# Substitutions in an antibody Fv directed at a CPXCG motif-containing protein

The target was a CPXCG motif-containing cysteine-rich protein from Campylobacterales.

Target sequence: MKEIYIQCPYCLQAISIFLEYKNFGFQTKIDNCKFCKKPIEVSYIVENNEIKTYSYNSIEENVKSI

Starting Fv, numbered sequentially along each chain: VH: QVQLVQSGAEVKKPGASVKVSCKAFGYTLANDTIHWVRQAPGQGLEWVGWINFKFDLTNYAQKFQGRVTMTRDTSISTAYMELSRLRSDDTAVYYCARHIIGLVRLNIWGQGTMVTVSS VL: DIQMTQSPSSVSASVGDRVTIACRASESIVDFLNWYQQRPGKAPQLLIYAADNLRSGVPSRFSGSGSGTDFTLTINSLQPEDFATYYCQQTWTASYTFGGGTKLEIK

Structure prediction before any mutation:
């Protein structure tokens, strides 16, 4: 697995994410921030057992009080 | 062109509060984080805190905890920073700066708001 | 909190010179370090993020290097418009600490 560092899209804390790279093509995983516990979706592309690019995003939306 | 425009200069007495606004033009702040950074005259930059518009989350530097409140109004793409119990060493230019999702980097800055605290 | 120490606090140099500015973190910040330029009377502007990534539109004479605790900003072939104060900032922890700044004066 490959370790990458991201900043949580919710709390902005730096966290490490471990990506599996044995499966060819577009991959997604959900990982929770170890600080704020909110879910992060990580999307990445694997080619030749190598991570070519990755991105991440929040998956919770802001819920306004009604 | 994306711009952040801040409210005008303020002169306050010790013990008062100040509320500085930061309005986005050419862009809606729905998914962004606004950071606040201050600079005392002739001094360096000091991070005050941030507010995330999407999740309405805040984080404040420990030094300001209990004295600062950051709020937002998504309908007018405006962030606010209120600092209470002002003292003379709060005299500074207060900047807002935009951070888009991803690595923390302050790409776009407001023009700054001078806050002067004197008796 | 992570302390960020910049050196030198000021430097005088001539147009065309190569200038290096150092930034040291009190503990490892991996590569979570930004560089900002602030011209007199203006808001800061981002130059470099994640230690060595130039912001789009920043001249290639600017470069960043380092990881862990020791970082440098290098300006090759100094130009008159590079007269400014330069700040590093760690973004590893939620304190987002800035260095004390390095004032670059052109003589």
């Amino acid at each position: 697995m490959k370790e990458i560092y991201i900043q949580c899209p919710y709390c902005l804390q730096a966290i490490s994410i471990f990506l599996e790279y044995k499966n060819f093509g577009f991959q997604t995983k959900i990982d929770n921030c170890k600080f704020c516990k909110k879910p992060i979706e990580v999307s990445y592309i694997v080619e030749n057992n190598e991570i070519k690019t990755y991105s991440y995003n929040s998956i919770e939306e802001n819920v306004k009080s009604i | 062109q994306v711009q952040l425009v801040q409210s005008g200069a303020e002169v306050k007495k010790p013990g008062a509060s100040v509320k500085v606004s930061c309005k986005a033009f050419g862009y809606t702040l729905a998914n962004d984080t606004i950071h606040w950074v201050r600079q005392a005259p002739g001094q360096g930059l000091e991070w005050v805190g941030w507010i995330n518009f999407k999740f309405d989350l805040t984080n404040y530097a420990q030094k300001f905890q209990g004295r600062v409140t950051m709020t937002r109004d998504t309908s007018i793409s405006t962030a606010y920073m209120e600092l209470s119990r002002l003292r003379s060493d709060d005299t500074a230019v207060y900047y807002c700066a935009r951070h888009i999702i991803g690595l923390v980097r302050l790409n776009i800055w407001g023009q700054g708001t001078m806050v002067t605290v004197s008796s | 909190d992570i302390q960020m120490t910049q050196s030198p606090s000021s430097v005088s140099a001539s147009v065309g010179d190569r200038v290096t500015i150092a930034c040291r973190a009190s503990e490892s910040i991996v590569d979570f370090l930004n560089w900002y330029q602030q011209r007199p009377g203006k808001a800061p502007q981002l130059l470099i993020y994640a230690a060595d990534n130039l912001r789009s539109g920043v001249p290639s004479r600017f470069s960043g290097s380092g990881s862990g605790t020791d970082f440098t900003l290098t300006i090759n072939s100094l130009q008159p418009e590079d007269f400014a104060t330069y700040y590093c900032q760690q973004t590893w922890t939620a304190s987002y600490t800035f260095g004390g700044g390095t004032k670059l004066e052109i003589k």

All structures and binding effects described here were predicted computationally, and none was measured in the laboratory.

## 1. H:G102N and L:W92F

The first variant combined G102N in CDR-H3 of the heavy chain (H:) with W92F in CDR-L3 of the light chain (L:), and was predicted to be advantageous. The starting Fv could not be placed reliably on the target, whose residues are written without a prefix. In the variant, the backbone of H:Asn102 hydrogen-bonded to Tyr56, while L:Phe92 lay against Tyr5 and Ala14 and formed a main-chain hydrogen bond with the Ala14 backbone. The smaller ring may have fitted these strand residues better, and replacing glycine may have steadied CDR-H3, but neither effect was isolated. This variant became the parent sequence.

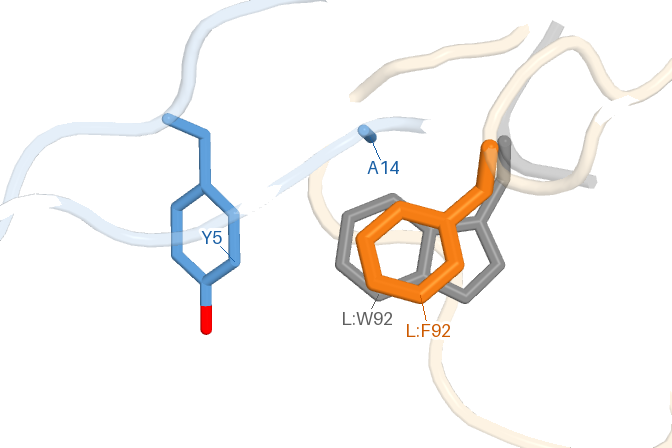
L:W92F beside target Tyr5 and Ala14, with the old side chain in gray, the new one in orange and target residues in blue. Here and below, any dashes link polar atoms that lie close in one sampled model; the text follows the consensus of the predictions, so the two can differ.

## 2. L:F32Y

Predicted binding was weaker with L:F32Y in CDR-L1. In the parent sequence, L:Phe32 rested against Tyr5, Gln7 and Ala14, whereas the variant had no dependable binding orientation. Tyrosine adds only a hydroxyl, which suggests that the site lacked either room or a hydrogen-bonding partner at the tip of the ring. The substitution was not retained.

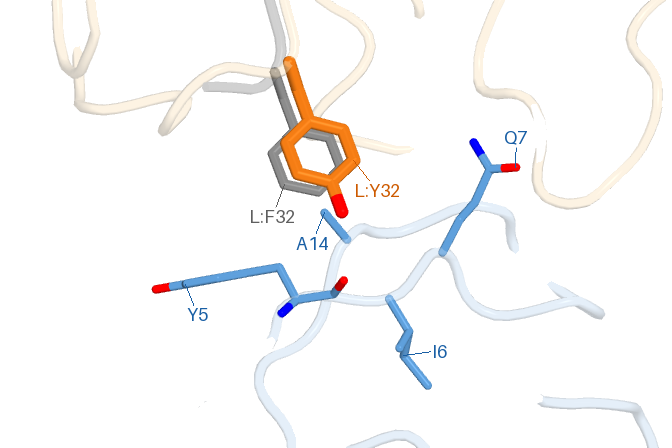
L:F32Y with target Tyr5, Ile6, Gln7 and Ala14.

## 3. H:W50Y and L:F32S

Pairing H:W50Y in CDR-H2 with L:F32S produced a large predicted loss. H:Trp50 had covered Cys11 and Leu12, where a target loop runs into a strand. Tyrosine offered a smaller ring there, serine removed the ring at L:32 altogether, and the complex was no longer modelled with confidence. Lost nonpolar surface at either site could have been responsible, and both substitutions were dropped.

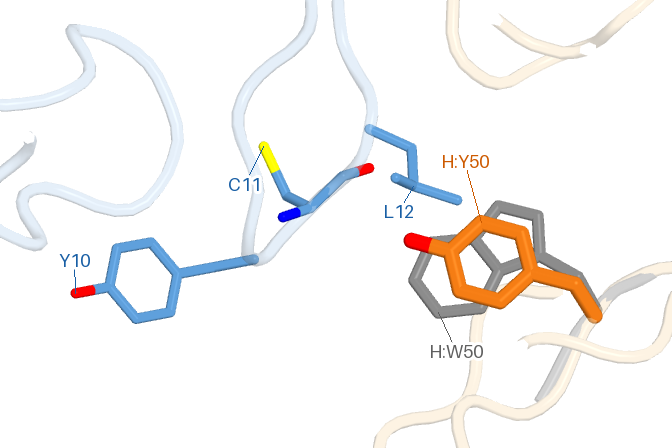
H:W50Y, superimposed on the parent pose, with target Tyr10, Cys11 and Leu12.

## 4. L:V30L

The modelled interaction got weaker with L:V30L in CDR-L1. L:Val30 had touched Tyr5, but the leucine variant could not be positioned with any certainty. Both side chains are hydrophobic, so shape was the likelier cause: compact, β-branched valine may have suited the space beside the tyrosine ring better than the longer leucine. Valine was kept.

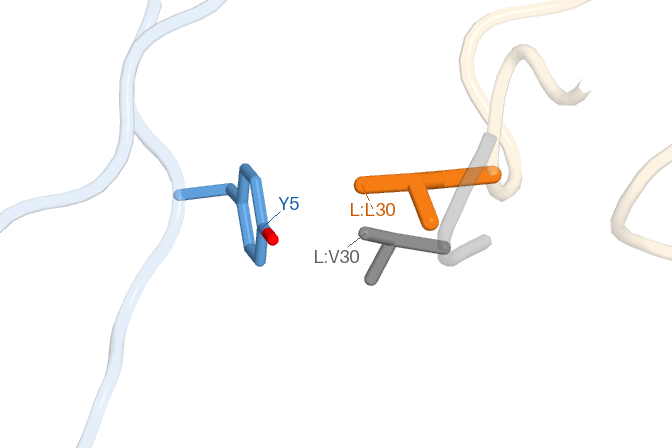
L:V30L next to target Tyr5.

## 5. H:W50V and L:F32V

Together, H:W50V and L:F32V were predicted to be severely damaging and were not carried forward. No reliable complex remained once the rings facing Cys11 and Leu12 on the heavy-chain side, and Tyr5, Gln7 and Ala14 on the light-chain side, were gone. Since valine is also nonpolar, hydrophobicity alone appeared insufficient at one or both positions.

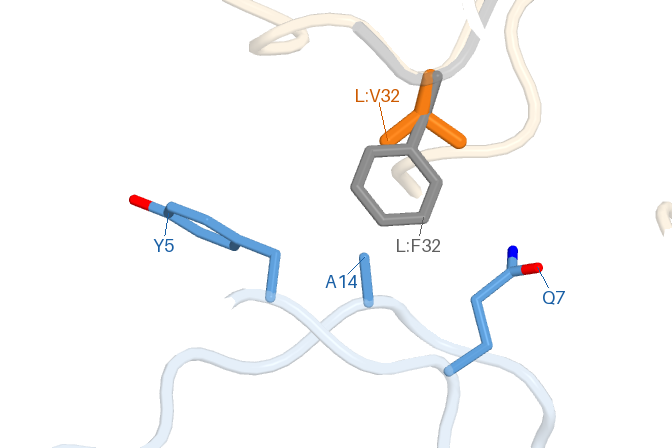
L:F32V, overlaid on the parent pose, with target Tyr5, Gln7 and Ala14.

## 6. H:H99F and L:F32W

A variant carrying H:H99F in CDR-H3 and L:F32W was much less likely to bind, by the model. H:His99 had leaned on Leu12, but the variant's placement was too uncertain to assign new contacts. Tryptophan may have been too bulky for the site beside Tyr5 and Ala14, or phenylalanine may have removed useful polarity at H:99. The parent sequence was unchanged.

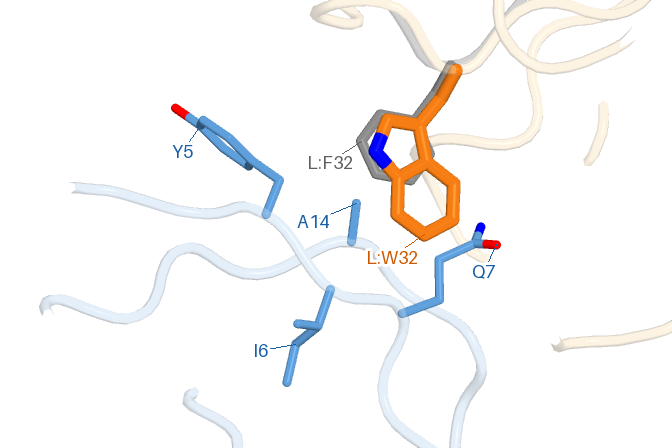
L:F32W, placed on the parent pose, with target Tyr5, Ile6, Gln7 and Ala14.

## 7. L:F32E

On its own, L:F32E caused a large predicted loss and was discarded. The packing of L:Phe32 against Tyr5, Gln7 and Ala14 gave way to an unresolved binding mode. A carboxylate would probably be costly to bury against this uncharged patch. The result showed that a change at L:32 alone could be enough for a severe modelled penalty.

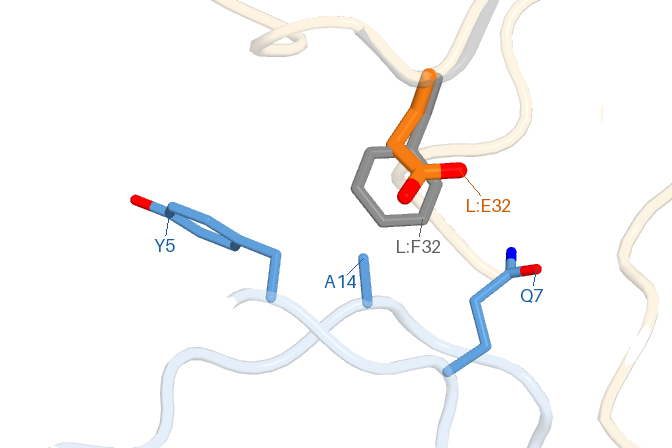
L:F32E, superimposed on the parent pose, with target Tyr5, Gln7 and Ala14.

## 8. L:A94H

The CDR-L3 substitution L:A94H was predicted to be tolerated, without a clear gain. Alanine had packed against Gln13, whereas histidine hydrogen-bonded to it through both backbone and side chain. Elsewhere, H:His99 bonded to Gln7, H:Ile101 met Pro9, and H:Asn102 exchanged its own backbone's bond to Tyr56 for a bond to the Tyr56 backbone. However, Gln7 lost its bond to the H:Val104 backbone and its contact with L:Phe32. These changes may have cancelled out, and alanine stayed.

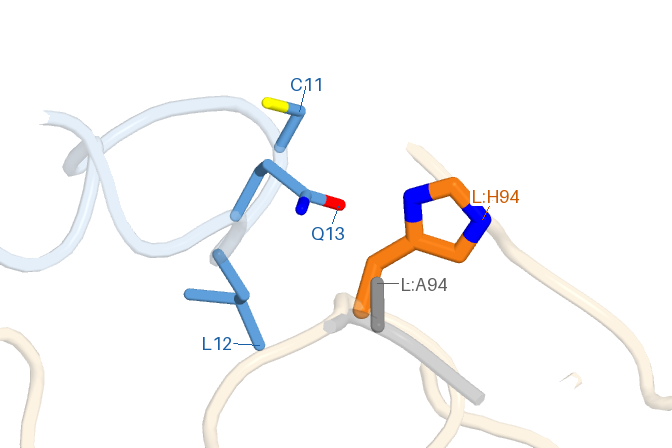
L:A94H with target Cys11, Leu12 and Gln13.

## 9. H:V104I

Predicted binding was essentially unchanged by H:V104I in CDR-H3. Like valine, isoleucine lay against Gln7 and hydrogen-bonded to it through the backbone, and it also reached Leu12. The site seemed to accommodate a slightly longer β-branched side chain without rewarding the added contact, so the substitution was not adopted.

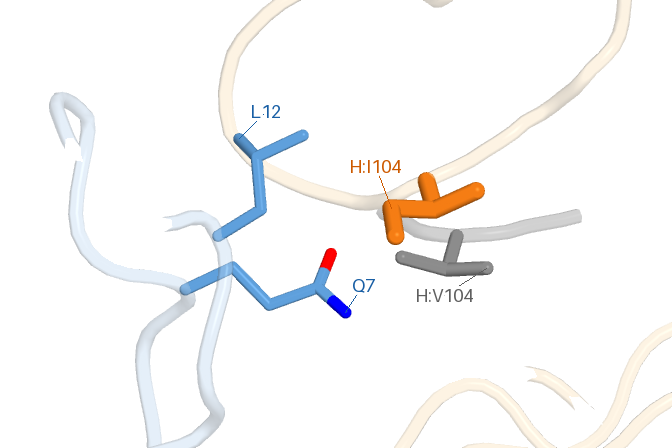
H:V104I beside target Gln7 and Leu12.

## 10. H:W50V and L:V30Y

The combination of H:W50V and L:V30Y was predicted to be damaging. The original residues had contacted Cys11 and Leu12, and Tyr5, respectively, but the variant yielded no trustworthy arrangement. Valine may have left a gap at H:50, or tyrosine may have crowded Tyr5. The two possibilities could not be separated, and neither substitution was kept.

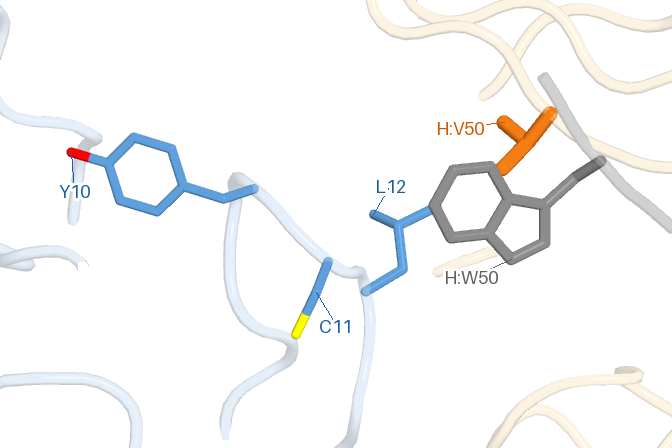
H:W50V with target Tyr10, Cys11 and Leu12.

## 11. H:H99Q

The single substitution H:H99Q gave a large predicted gain. Where histidine had rested on Leu12, glutamine hydrogen-bonded to Gln7. L:Tyr96 also bonded to Gln7, L:Ala94 reached Leu12, and H:Asn102 switched from using its own backbone to bonding with that of Tyr56. Gln7 lost its contacts with L:Phe32 and the H:Val104 backbone.

A flexible amide that can both donate and accept hydrogen bonds plausibly complemented the amide of Gln7. Histidine had bonded to Gln7 in variant 8 without net benefit, so geometry may have mattered more than the mere presence of a bond. This variant became the parent sequence.

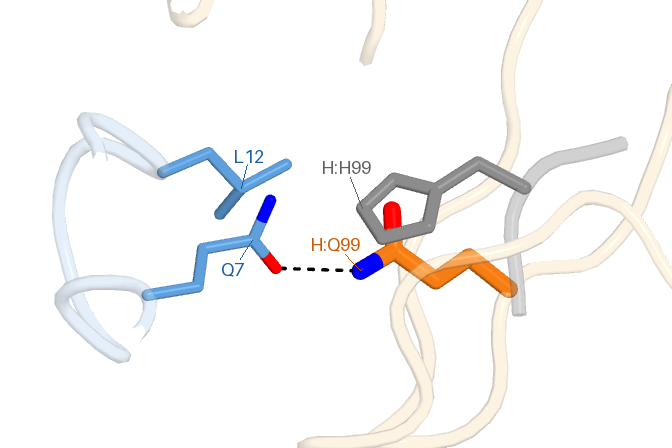
H:H99Q with target Gln7 and Leu12.

## 12. H:V104T and L:T91S

Introducing H:V104T alongside L:T91S in CDR-L3 weakened the modelled interaction. H:Thr104 still lay against Gln7, and L:Ser91 grazed only Gln7 where threonine had also brushed Leu12. These small contact changes did not clearly explain the result, although each substitution reduced nonpolar surface near Gln7. Both were set aside.

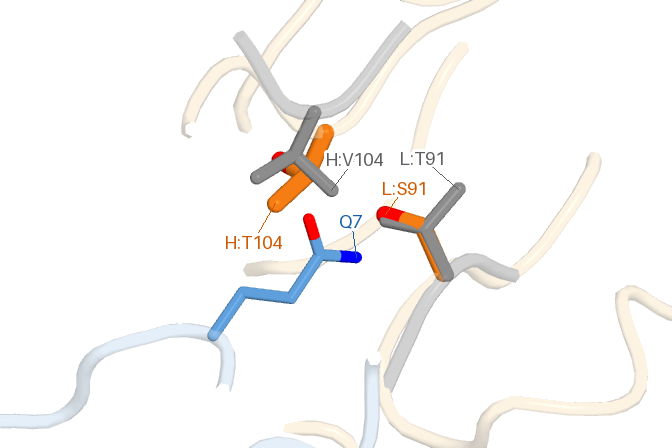
H:V104T and L:T91S around target Gln7.

## 13. L:Y96S

Predicted binding was stronger with L:Y96S in CDR-L3. The tyrosine's hydrogen bond to Gln7 disappeared, serine made no persistent target contact, and L:Ala94 left Leu12. In exchange, H:Thr33 in CDR-H1 packed against Leu12, and H:Asn52 in CDR-H2 hydrogen-bonded to the backbone of Pro9 and Tyr10. The benefit was probably indirect, with removal of a bulky ring letting the target loop settle against the heavy chain. The substitution joined the parent sequence.

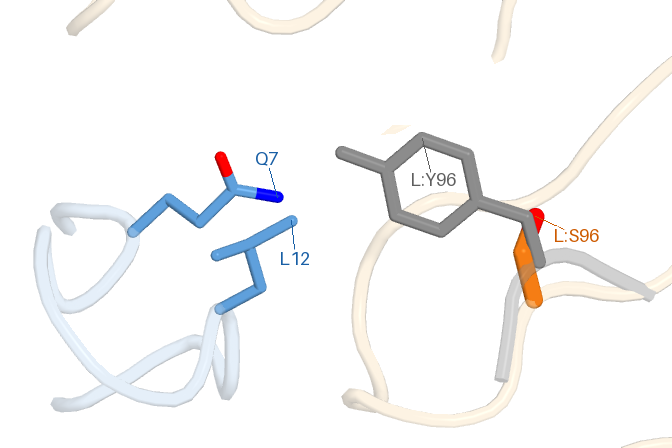
L:Y96S with target Gln7 and Leu12.

## 14. L:T93D

By the model, L:T93D in CDR-L3 made the Fv less likely to bind. Threonine and aspartate both made only glancing contact with Leu12 and Gln13, so the contacts offered no explanation. An uncompensated charge or an altered loop conformation may have contributed. Threonine was retained.

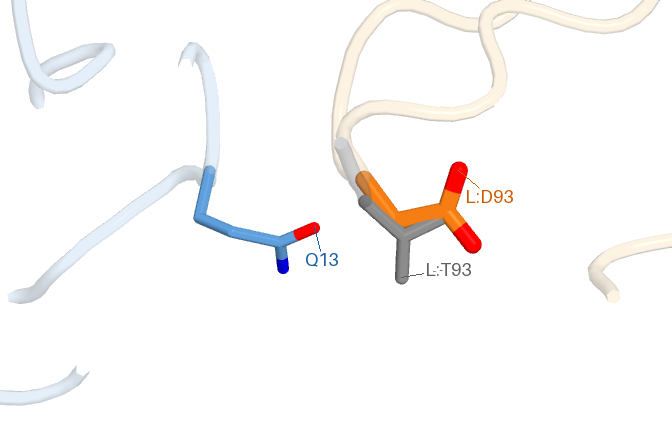
L:T93D near target Gln13.

## 15. H:V104F

A predicted loss followed H:V104F. Phenylalanine kept valine's contact with Gln7 and added Leu12, while H:Gln99 also met Leu12 and H:Asn102 touched Pro9 and bonded to Asn57. However, the H:Thr33 packing and H:Asn52 hydrogen bonds acquired in variant 13 were lost. Unlike the smaller isoleucine, tolerated in an earlier parent sequence, the ring may have shifted the target away from CDR-H1 and CDR-H2. Valine remained in place.

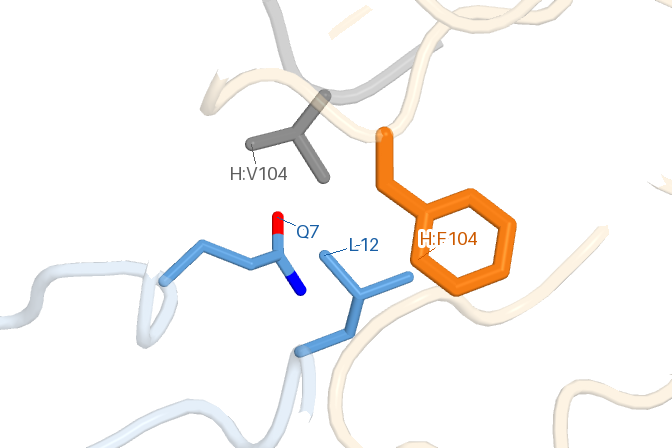
H:V104F beside target Gln7 and Leu12.

## 16. L:T91L

The substitution L:T91L was predicted to be neutral and was not carried forward. Threonine had only skimmed Gln7 and Leu12, whereas leucine hydrogen-bonded to Gln7 through its backbone. The larger side chain gained no packing of its own, which may explain why it brought no advantage.

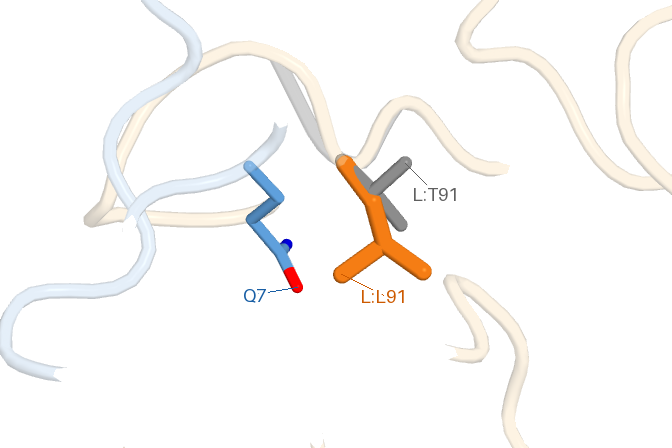
L:T91L next to target Gln7.

## 17. H:V104T and L:F32I

The modelled interaction became much weaker when H:V104T was combined with L:F32I. In the parent sequence, H:Val104 contacted Gln7 and L:Phe32 spanned Tyr5, Ile6 and Ala14, but the variant had no well-defined position on the target. Loss of the flat ring was a plausible cause given the other L:32 variants, although H:V104T had also featured in a predicted loss. Neither substitution was retained.

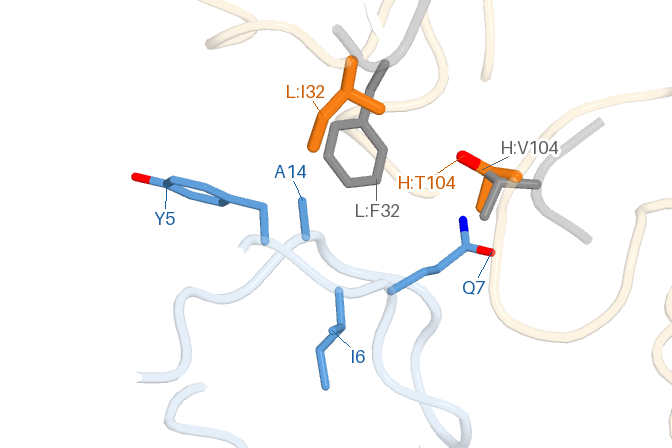
L:F32I and H:V104T with target Tyr5, Ile6, Gln7 and Ala14.

## The preferred sequence and what the target favored

Variant 13 ranked highest, carrying H:H99Q, H:G102N, L:W92F and L:Y96S. Its predicted binding was far stronger than that of the starting Fv, and its interface was modelled with confidence.

Final sequence: VH: QVQLVQSGAEVKKPGASVKVSCKAFGYTLANDTIHWVRQAPGQGLEWVGWINFKFDLTNYAQKFQGRVTMTRDTSISTAYMELSRLRSDDTAVYYCARQIINLVRLNIWGQGTMVTVSS VL: DIQMTQSPSSVSASVGDRVTIACRASESIVDFLNWYQQRPGKAPQLLIYAADNLRSGVPSRFSGSGSGTDFTLTINSLQPEDFATYYCQQTFTASSTFGGGTKLEIK

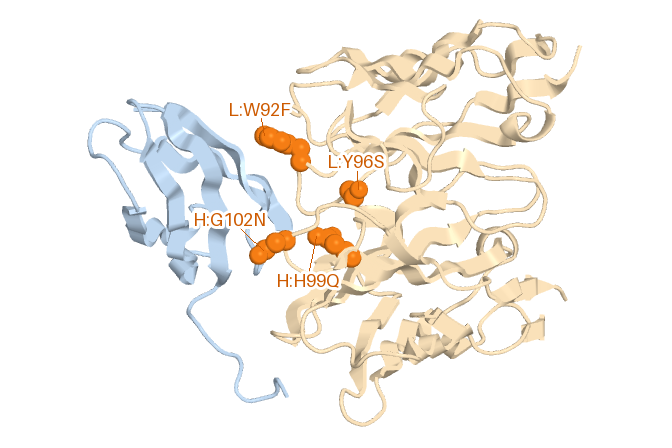
The whole final complex, with the target in pale blue, the Fv in pale orange and side chains that differ from the start as orange spheres.

On the light chain, the predictions favored closely fitting nonpolar side chains against the target's strands: phenylalanine at L:32 and L:92 over Tyr5 and Ala14, and a compact valine at L:30 beside Tyr5. The backbone of L:Phe92 bonded to Gln13 and Ala14, and that of L:Ala94 to Gln13. Serine was preferred to tyrosine at L:96, despite making no lasting contact.

On the heavy chain, they favored a glutamine amide at H:99 to pair with Gln7, with valine or isoleucine nearby at H:104. H:Asn102 engaged Tyr56, H:Trp50 covered Cys11 and Leu12, and H:Thr33 and H:Asn52 held Leu12 and the adjoining loop backbone. CDR-H2 completed the interface, with H:Lys54 bonding to Ser58, H:Leu57 against Tyr10, and H:Phe55 against Tyr10, Ser58, Glu60, Glu61 and Asn62. Of these heavy-chain positions, only H:99 and H:104 were varied alone.

The predictions argued against a hydroxyl or negative charge at L:32, a longer side chain at L:30, aspartate at L:93 and an aromatic ring at H:104. Paired substitutions also cautioned, less directly, against shrinking H:Trp50, placing threonine at H:104 or otherwise replacing L:Phe32. Added contacts did not by themselves ensure a predicted gain, particularly when they came at the expense of those elsewhere in the interface.